# Tuning a minibinder against a bacterial STAS/SEC14 domain-containing protein

The target is a bacterial STAS/SEC14 domain-containing protein.

Target sequence: MLEILPETEGKLLVAKASNKLTTKDYEDIFIPKLNKLIEQHGKIRILMFLDKSFSGWELGAAWDDAKFGIEHRKDFEKIAVVGGPKWVDWCTKIGGYFMSIEVNTAEASGFQKALDWIKA

Starting binder: SSLVSEEEIEEILERFKEAVKEIVKEAKERGESFSDLKNNILPLVIHAVPPILGAADDADEEESEENRRMLIDLAREIVEYALKVLREEEEESN

Predicted starting complex, target first:
């Protein structure tokens, strides 16, 4: 399940993921919002908070995430991922390294610090 | 830039294998289904391989054949390891 959080402002999208991220979460919520912000601002930033219940992606959602990320890689300035298991940390860092996107990861307790970083 | 060292390649692959091993360990501790295990392992591959192959394309444009080959090999090894683990775990669940 994906939820857009009220910290979202300007070119910054702040979202919360809980349980399994589904294809509907991406196609109905995430991708439309990302496209709108890219159209409005050109380059955008994302903070993703992974709730303790977060258990990964449906394969369709993983494809949507990867495809969107590659197609729009030049439209992202910064990405932060907060919480979640260690394997998501690896994914975030590898994606950022090879796509030349500035990334950061933090434990769940570091939400505010990550928010300050993504806004800087 | 897309240029990476052999040492960086080896580190990336080793950390991927460690991540997969942790996913399997947690799945067994929690009694998760093979379907749940697959849905936690395959996203790692799906998120990592496209960026690595994109970097290989960049290395080709920079005329770095050695770097291109290393990146393609890394992507292949990631896929092969994930599929090997999934096959082994599917056999155990049957």
């Amino acid at each position: 399940m994906l939820e857009i959080l009220p910290e979202t402002e300007g070119k910054l999208l702040v979202a919360k993921a809980s349980n399994k991220l589904t294809t509907k979460d991406y196609e109905d919520i995430f991708i439309p919002k990302l496209n709108k912000l890219i159209e409005q601002h050109g380059k955008i930033r994302i903070l993703m908070f992974l709730d303790k219940s977060f258990s990964g992606w449906e394969l369709g959602a993983a494809w949507d995430d990867a495809k969107f990320g590659i197609e729009h890689r030049k439209d992202f300035e910064k990405i932060a991922v907060v919480g979640g298991p260690k394997w998501v940390d690896w994914c975030t860092k590898i994606g950022g390294y090879f796509m030349s996107i500035e990334v950061n990861t933090a434990e769940a307790s570091g939400f505010q610090k990550a928010l300050d970083w993504i806004k800087a | 830039s897309s240029l990476v060292s052999e040492e960086e390649i080896e580190e990336i692959l080793e950390r991927f294998k460690e991540a997969v091993k942790e996913i399997v360990k947690e799945a067994k501790e929690r009694g998760e289904s093979f379907s749940d295990l697959k849905n936690n392992i395959l996203p790692l591959v799906i998120h990592a391989v496209p960026p690595i192959l994109g970097a290989a394309d960049d290395a080709d444009e920079e005329e770095s054949e050695e770097n291109r080959r290393m990146l393609i090999d890394l992507a292949r090894e990631i896929v092969e390891y994930a599929l090997k683990v999934l096959r082994e775990e599917e056999e155990e669940s049957n």

Every structure and binding change here is a computer prediction rather than a measurement.

## R15H/H47F/I52V

In the R15H/H47F/I52V mutant, predicted recognition of the target is poorer than in the starting binder, which remains the working design. Originally, binder Arg15 sits near the like-charged target Lys93, His47 hydrogen-bonds to target Asp65, and Ile52 rests on target Phe98. The mutant cannot be placed reliably on the target, so no single swap can be blamed.

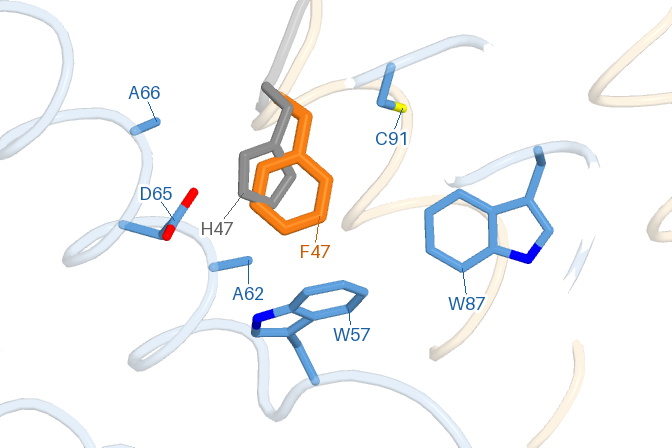
H47F near target Trp57, Asp65 and Trp87, with the old side chain gray, the new one orange and target residues blue. These views use one predicted model apiece and draw its polar contacts as dashes; some don't hold up in repeat predictions, and the text doesn't count them.

## A19E/I23L/N39Q

Against the working design, A19E/I23L/N39Q is predicted to bind better, and all three swaps are kept. In the binder's first helix, Glu19 reaches target Trp90 as well as the Trp87 that alanine touched, while Leu23 stays on Trp87. In the second helix, Gln39 only grazes target Lys20, Trp57 and Leu59, as asparagine did. Glutamate's longer chain may help cover the tryptophans, though the credit belongs to the set.

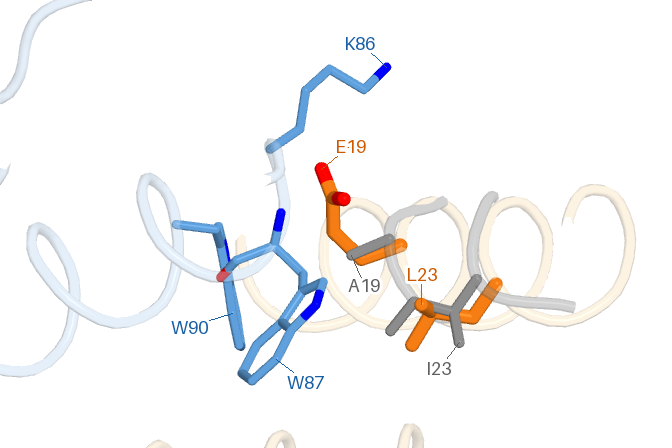
A19E and I23L beside target Lys86, Trp87 and Trp90.

## P43S

P43S far outperforms the working design in the model and is carried forward. Proline at this position in the binder's second helix touches target Leu59, whereas serine lies against Trp87. Binder Asn40 also gains Trp87 and Leu44 gains Cys91, although binder Asp58 loses a salt bridge to target Arg73. Proline lacks a backbone NH and distorts helices, so a small, less constrained residue plausibly lets this helix settle closer to Trp87.

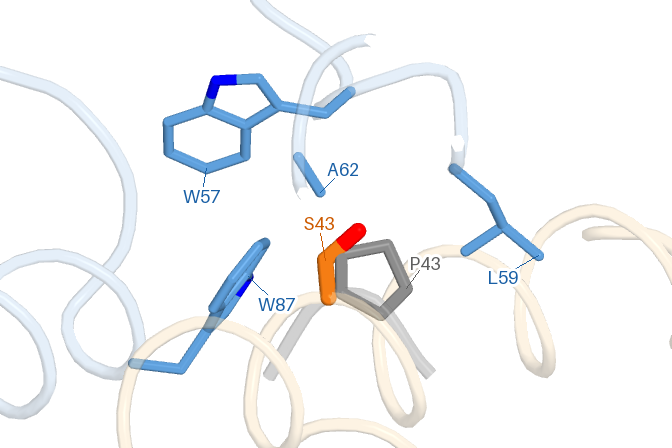
P43S among target Trp57, Leu59, Ala62 and Trp87.

## R15L/I52T/A55V

With R15L/I52T/A55V, predicted recognition is far poorer, and the swaps are dropped. In the working design, binder Arg15 lies on target Trp90, while Ile52 and Ala55 both meet target Phe98. Putting a hydroxyl and an extra branch beside that nonpolar ring could be costly, but the mutant yields no dependable complex in which to check.

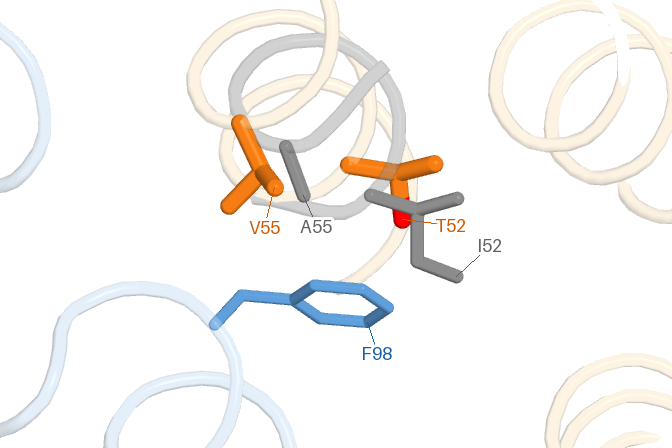
A55V and I52T next to target Phe98.

## A55V

A55V alone is expected to weaken binding, so alanine stays. Both side chains touch target Phe98, and the extra bulk brings no new partner. Valine branches close to the backbone and suits helices less well than alanine, which may explain the cost. The loss is smaller than in the preceding triple, suggesting that the other swaps contributed there.

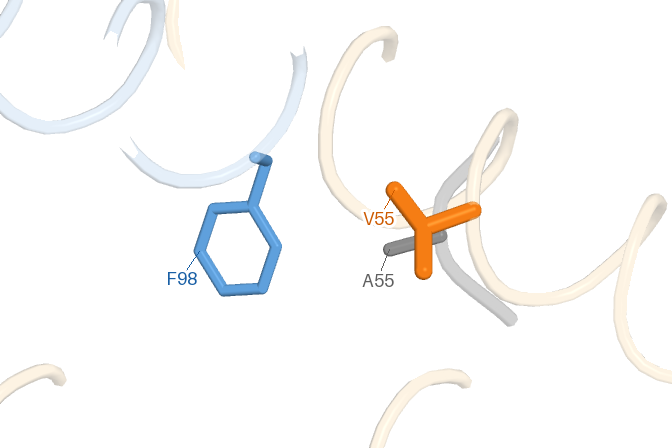
A55V against target Phe98.

## E19L/Q39L/A48L

E19L/Q39L/A48L underperforms the working design in the prediction and is set aside. By now, binder Glu19 touches target Lys86 and hydrogen-bonds to the backbone of Trp87, while Gln39 hydrogen-bonds to target Lys20. Leucines can make neither bond. Binder Leu48 extends from target Trp90 to Cys91 and Ile94, but binder Ile12 trades Ile94 for Trp90. The added nonpolar contact, and a new salt bridge from binder Glu22 to Lys86, apparently fail to repay the losses.

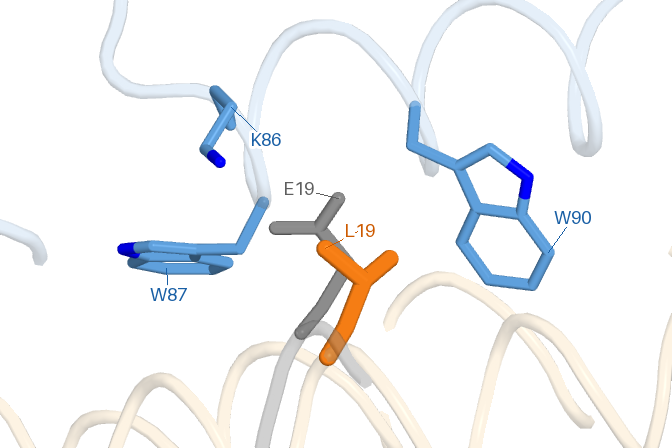
E19L beside target Lys86, Trp87 and Trp90.

## R15Y

In the R15Y mutant, modelled recognition is far poorer, so arginine remains. Binder Arg15 lies against target Trp90, but tyrosine hardly reaches it. An aromatic partner for tryptophan sounds attractive, yet rings need the right geometry, and this rigid one probably cannot follow the path of a flexible arginine.

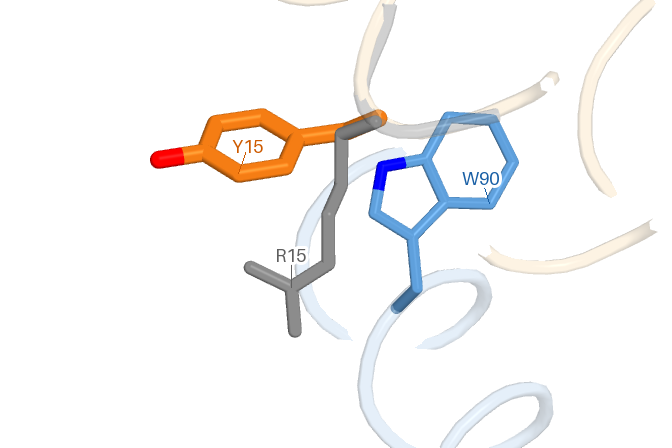
R15Y near target Trp90.

## I52L

Against the working design, I52L is predicted to make a poorer binder and is not kept. Leucine still meets target Phe98, and binder Val4 now touches that ring too. The contacts do not explain the loss. Since the two side chains are isomers, the position may be sensitive to shape.

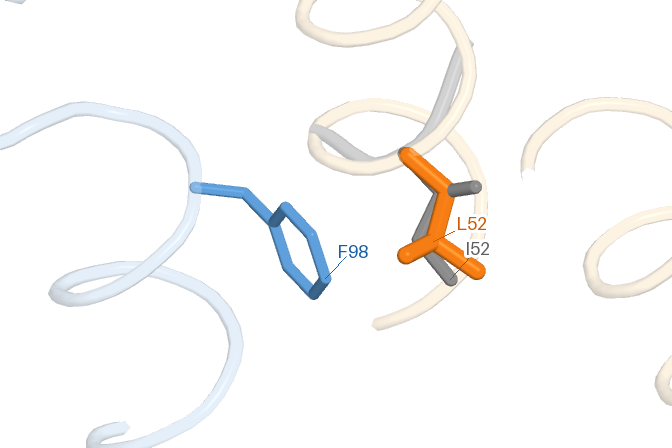
I52L against target Phe98.

## Q39S/N40K/A48S

Q39S/N40K/A48S falls far behind the working design in the model and is discarded. Binder Ser39 loses glutamine's hydrogen bond to target Lys20, and Lys40 only brushes the target Trp87 that asparagine rested on. Ser48 keeps target Trp90 but brings a hydroxyl to a nonpolar contact. Binder Glu19 also loses its hold on target Lys86 and Trp87, so the binder seems to loosen around Trp87 from both helices.

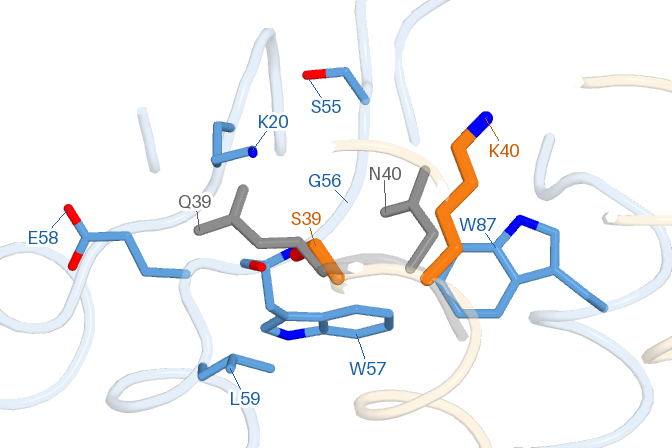
Q39S and N40K near target Lys20, Trp57, Leu59 and Trp87.

## Q39D/S43T/L71Y

For Q39D/S43T/L71Y, predicted recognition is far poorer, and the working design stands. Binder Asp39 has the charge to attract target Lys20 but scarcely touches it, perhaps because it is shorter than glutamine. Thr43 adds target Trp57 and Ala62 to serine's Trp87 contact, which could reflect crowding. In the binder's third helix, Tyr71 meets target Phe98 as leucine did. The individual costs cannot be separated.

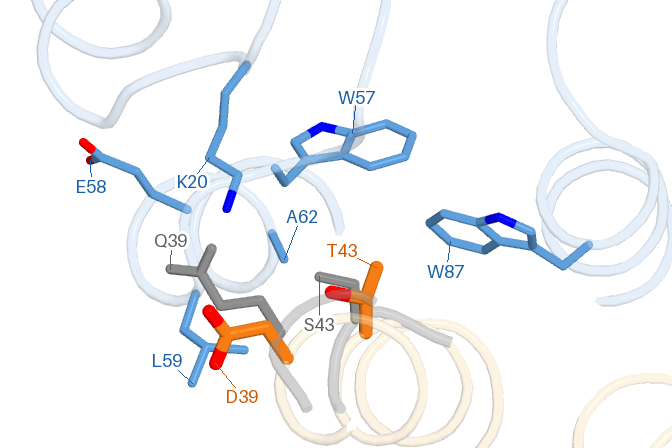
S43T and Q39D near target Lys20, Trp57, Leu59, Ala62 and Trp87.

## R15V

R15V is expected to leave binding about unchanged, and it is not adopted. Valine keeps the contact with target Trp90, although binder Glu19 loses its hydrogen bond to the backbone of target Trp87. Position 15 therefore seems not to need arginine's charge or length, and it accepts a compact side chain more readily than tyrosine.

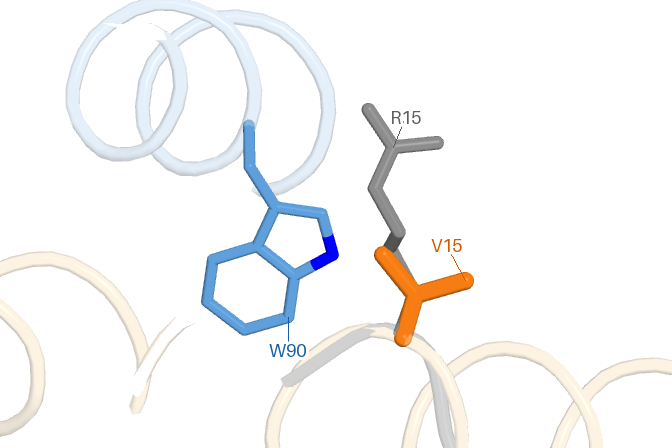
R15V against target Trp90.

## S2N/R15S/H47F

S2N/R15S/H47F outperforms the working design in the prediction and replaces it. Binder position 2 has no lasting target contact before or after. Ser15 hydrogen-bonds to target Trp90, where arginine simply lay against it. Phe47 gives up histidine's hydrogen bond to target Asp65, keeps contact with Trp57, Ala62, Asp65 and Cys91, and adds Trp87.

A nonpolar ring plausibly suits this tryptophan-lined site, but no mutant isolates its effect. H47F also appears in the first mutant, which fared worse, so a swap should not be judged by one combination.

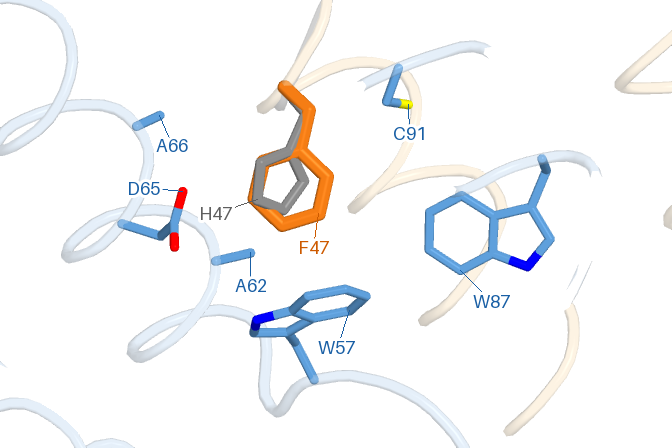
H47F among target Trp57, Ala62, Asp65, Trp87 and Cys91.

## L37I/E63S/I78M

In the L37I/E63S/I78M mutant, predicted recognition is essentially intact, and the working design is retained. None of the three original binder residues holds a steady target contact. Afterwards, Met78 just brushes target Trp90, and binder Ser15 lies more closely against that ring. Little change is reasonable for swaps outside the main interface.

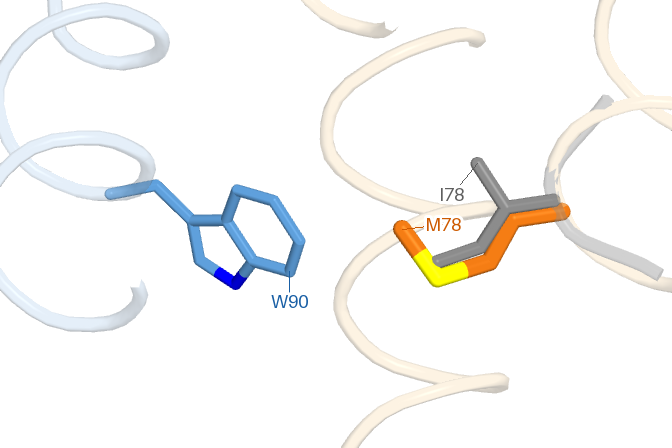
I78M near target Trp90.

## I12Y/E19Y/S43Y

Against the working design, I12Y/E19Y/S43Y is predicted to bind far more poorly and is dropped. Binder Ile12 normally meets target Ile94 and Phe98, Glu19 meets Trp90, and Ser43 meets Trp87. With three tyrosines, the model finds no trustworthy arrangement. Overcrowding is a reasonable guess, particularly where a ring replaces serine.

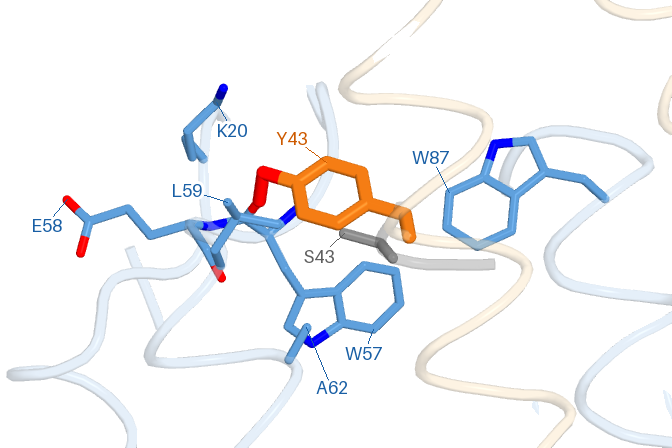
S43Y near target Trp57, Leu59, Ala62 and Trp87.

## S15T/Q39V/L42I

S15T/Q39V/L42I trails the working design in the model and is not carried forward. Binder Thr15 preserves the hydrogen bond to target Trp90, and Ile42 preserves leucine's contact with target Leu59. Val39 keeps Leu59 but loses Trp57 and the hydrogen bond to Lys20. That is the clearest loss, though three new side chains branching near the backbone may also strain the helices.

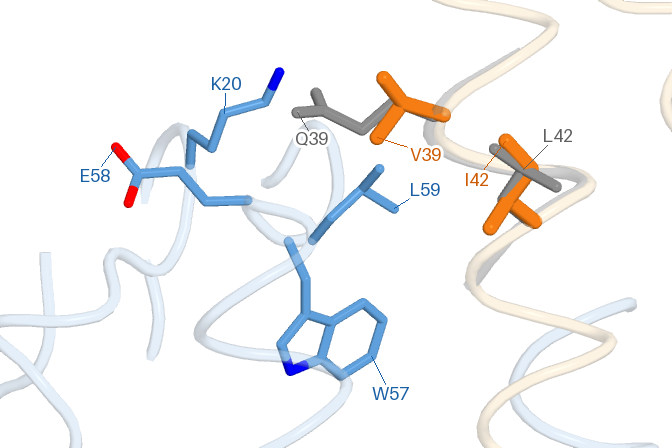
Q39V and L42I near target Lys20, Trp57 and Leu59.

## V4L/I46L/A48L

With V4L/I46L/A48L, predicted recognition is poorer, so the working design stays. Binder Leu4 adds target Phe98 to valine's Tyr97 contact, and Leu46 meets target Ala62 and Trp63 as isoleucine did. Leu48 again spreads from target Trp90 to Cys91 and Ile94, and binder Ile12 again loses Ile94. Hydrogen bonds from binder Glu8 to Tyr97 and from Ser15 to Trp90 also disappear. Leucine at 48 may be nudging the first helix aside, though it is never tested alone.

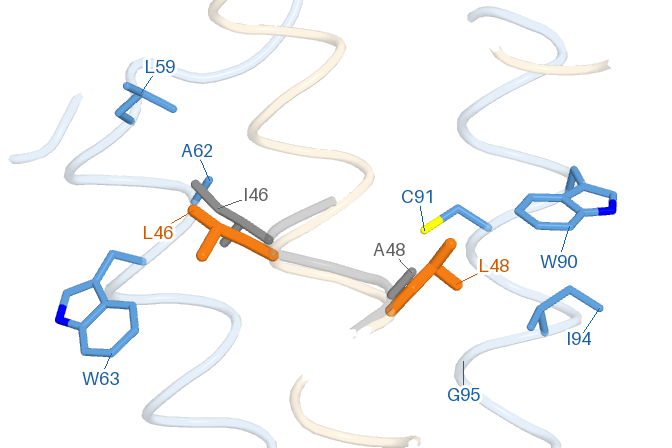
I46L and A48L near target Ala62, Trp63, Trp90, Cys91 and Ile94.

## The final design

The best design carries S2N/R15S/A19E/I23L/N39Q/P43S/H47F. It is predicted to bind far better than the starting binder, with a confidently modelled interface.

Final binder: SNLVSEEEIEEILESFKEEVKELVKEAKERGESFSDLKQNILSLVIFAVPPILGAADDADEEESEENRRMLIDLAREIVEYALKVLREEEEESN

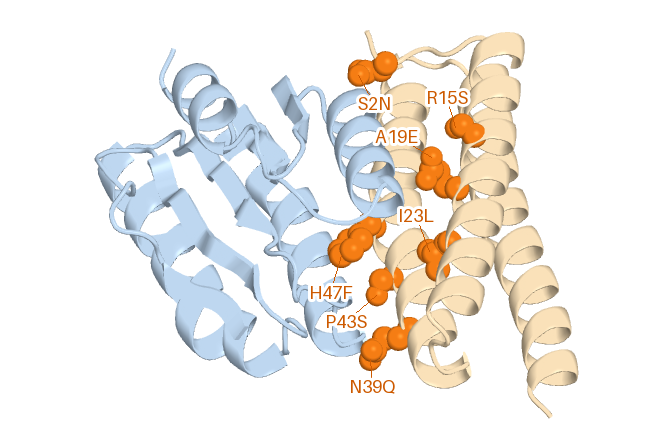
The whole final complex, with the target pale blue, the binder pale orange and side chains that differ from the start as orange spheres.

## What this target wants from a binder

The predictions favor a close fit around target Trp87 and Trp90. Binder Leu23, Asn40, Ser43, Leu44 and Phe47 surround Trp87, while Ser15, Phe16, Glu19, Leu44 and Ala48 meet Trp90. The clearest single gain comes from serine in place of proline at 43, and both larger replacements for that serine appear only in much poorer mutants. Position 15 accepts serine, valine or arginine, but tyrosine is strongly disfavored. Phenylalanine at 47 and alanine at 48 are supported only through combinations.

Around target Phe98, the model favors nonpolar side chains of the existing shapes at binder Ile12, Ile52, Ala55 and Leu71. Even the modest swaps I52L and A55V each lower predicted binding. Binder Leu42, Ile46, Pro50 and Pro51 continue the nonpolar surface across target Leu59, Trp63, Ile70 and Met99.

At the edges, the favored design uses polar side chains with enough reach. Binder Gln39 hydrogen-bonds to target Lys20, Asp36 forms a salt bridge with the same lysine, and Glu8 hydrogen-bonds to target Tyr97. Every mutant replacing Gln39 loses its bond and fares worse, though always alongside other swaps.

Overall, the predictions argue against adding bulk at snug positions or trading these polar contacts for more hydrophobic surface.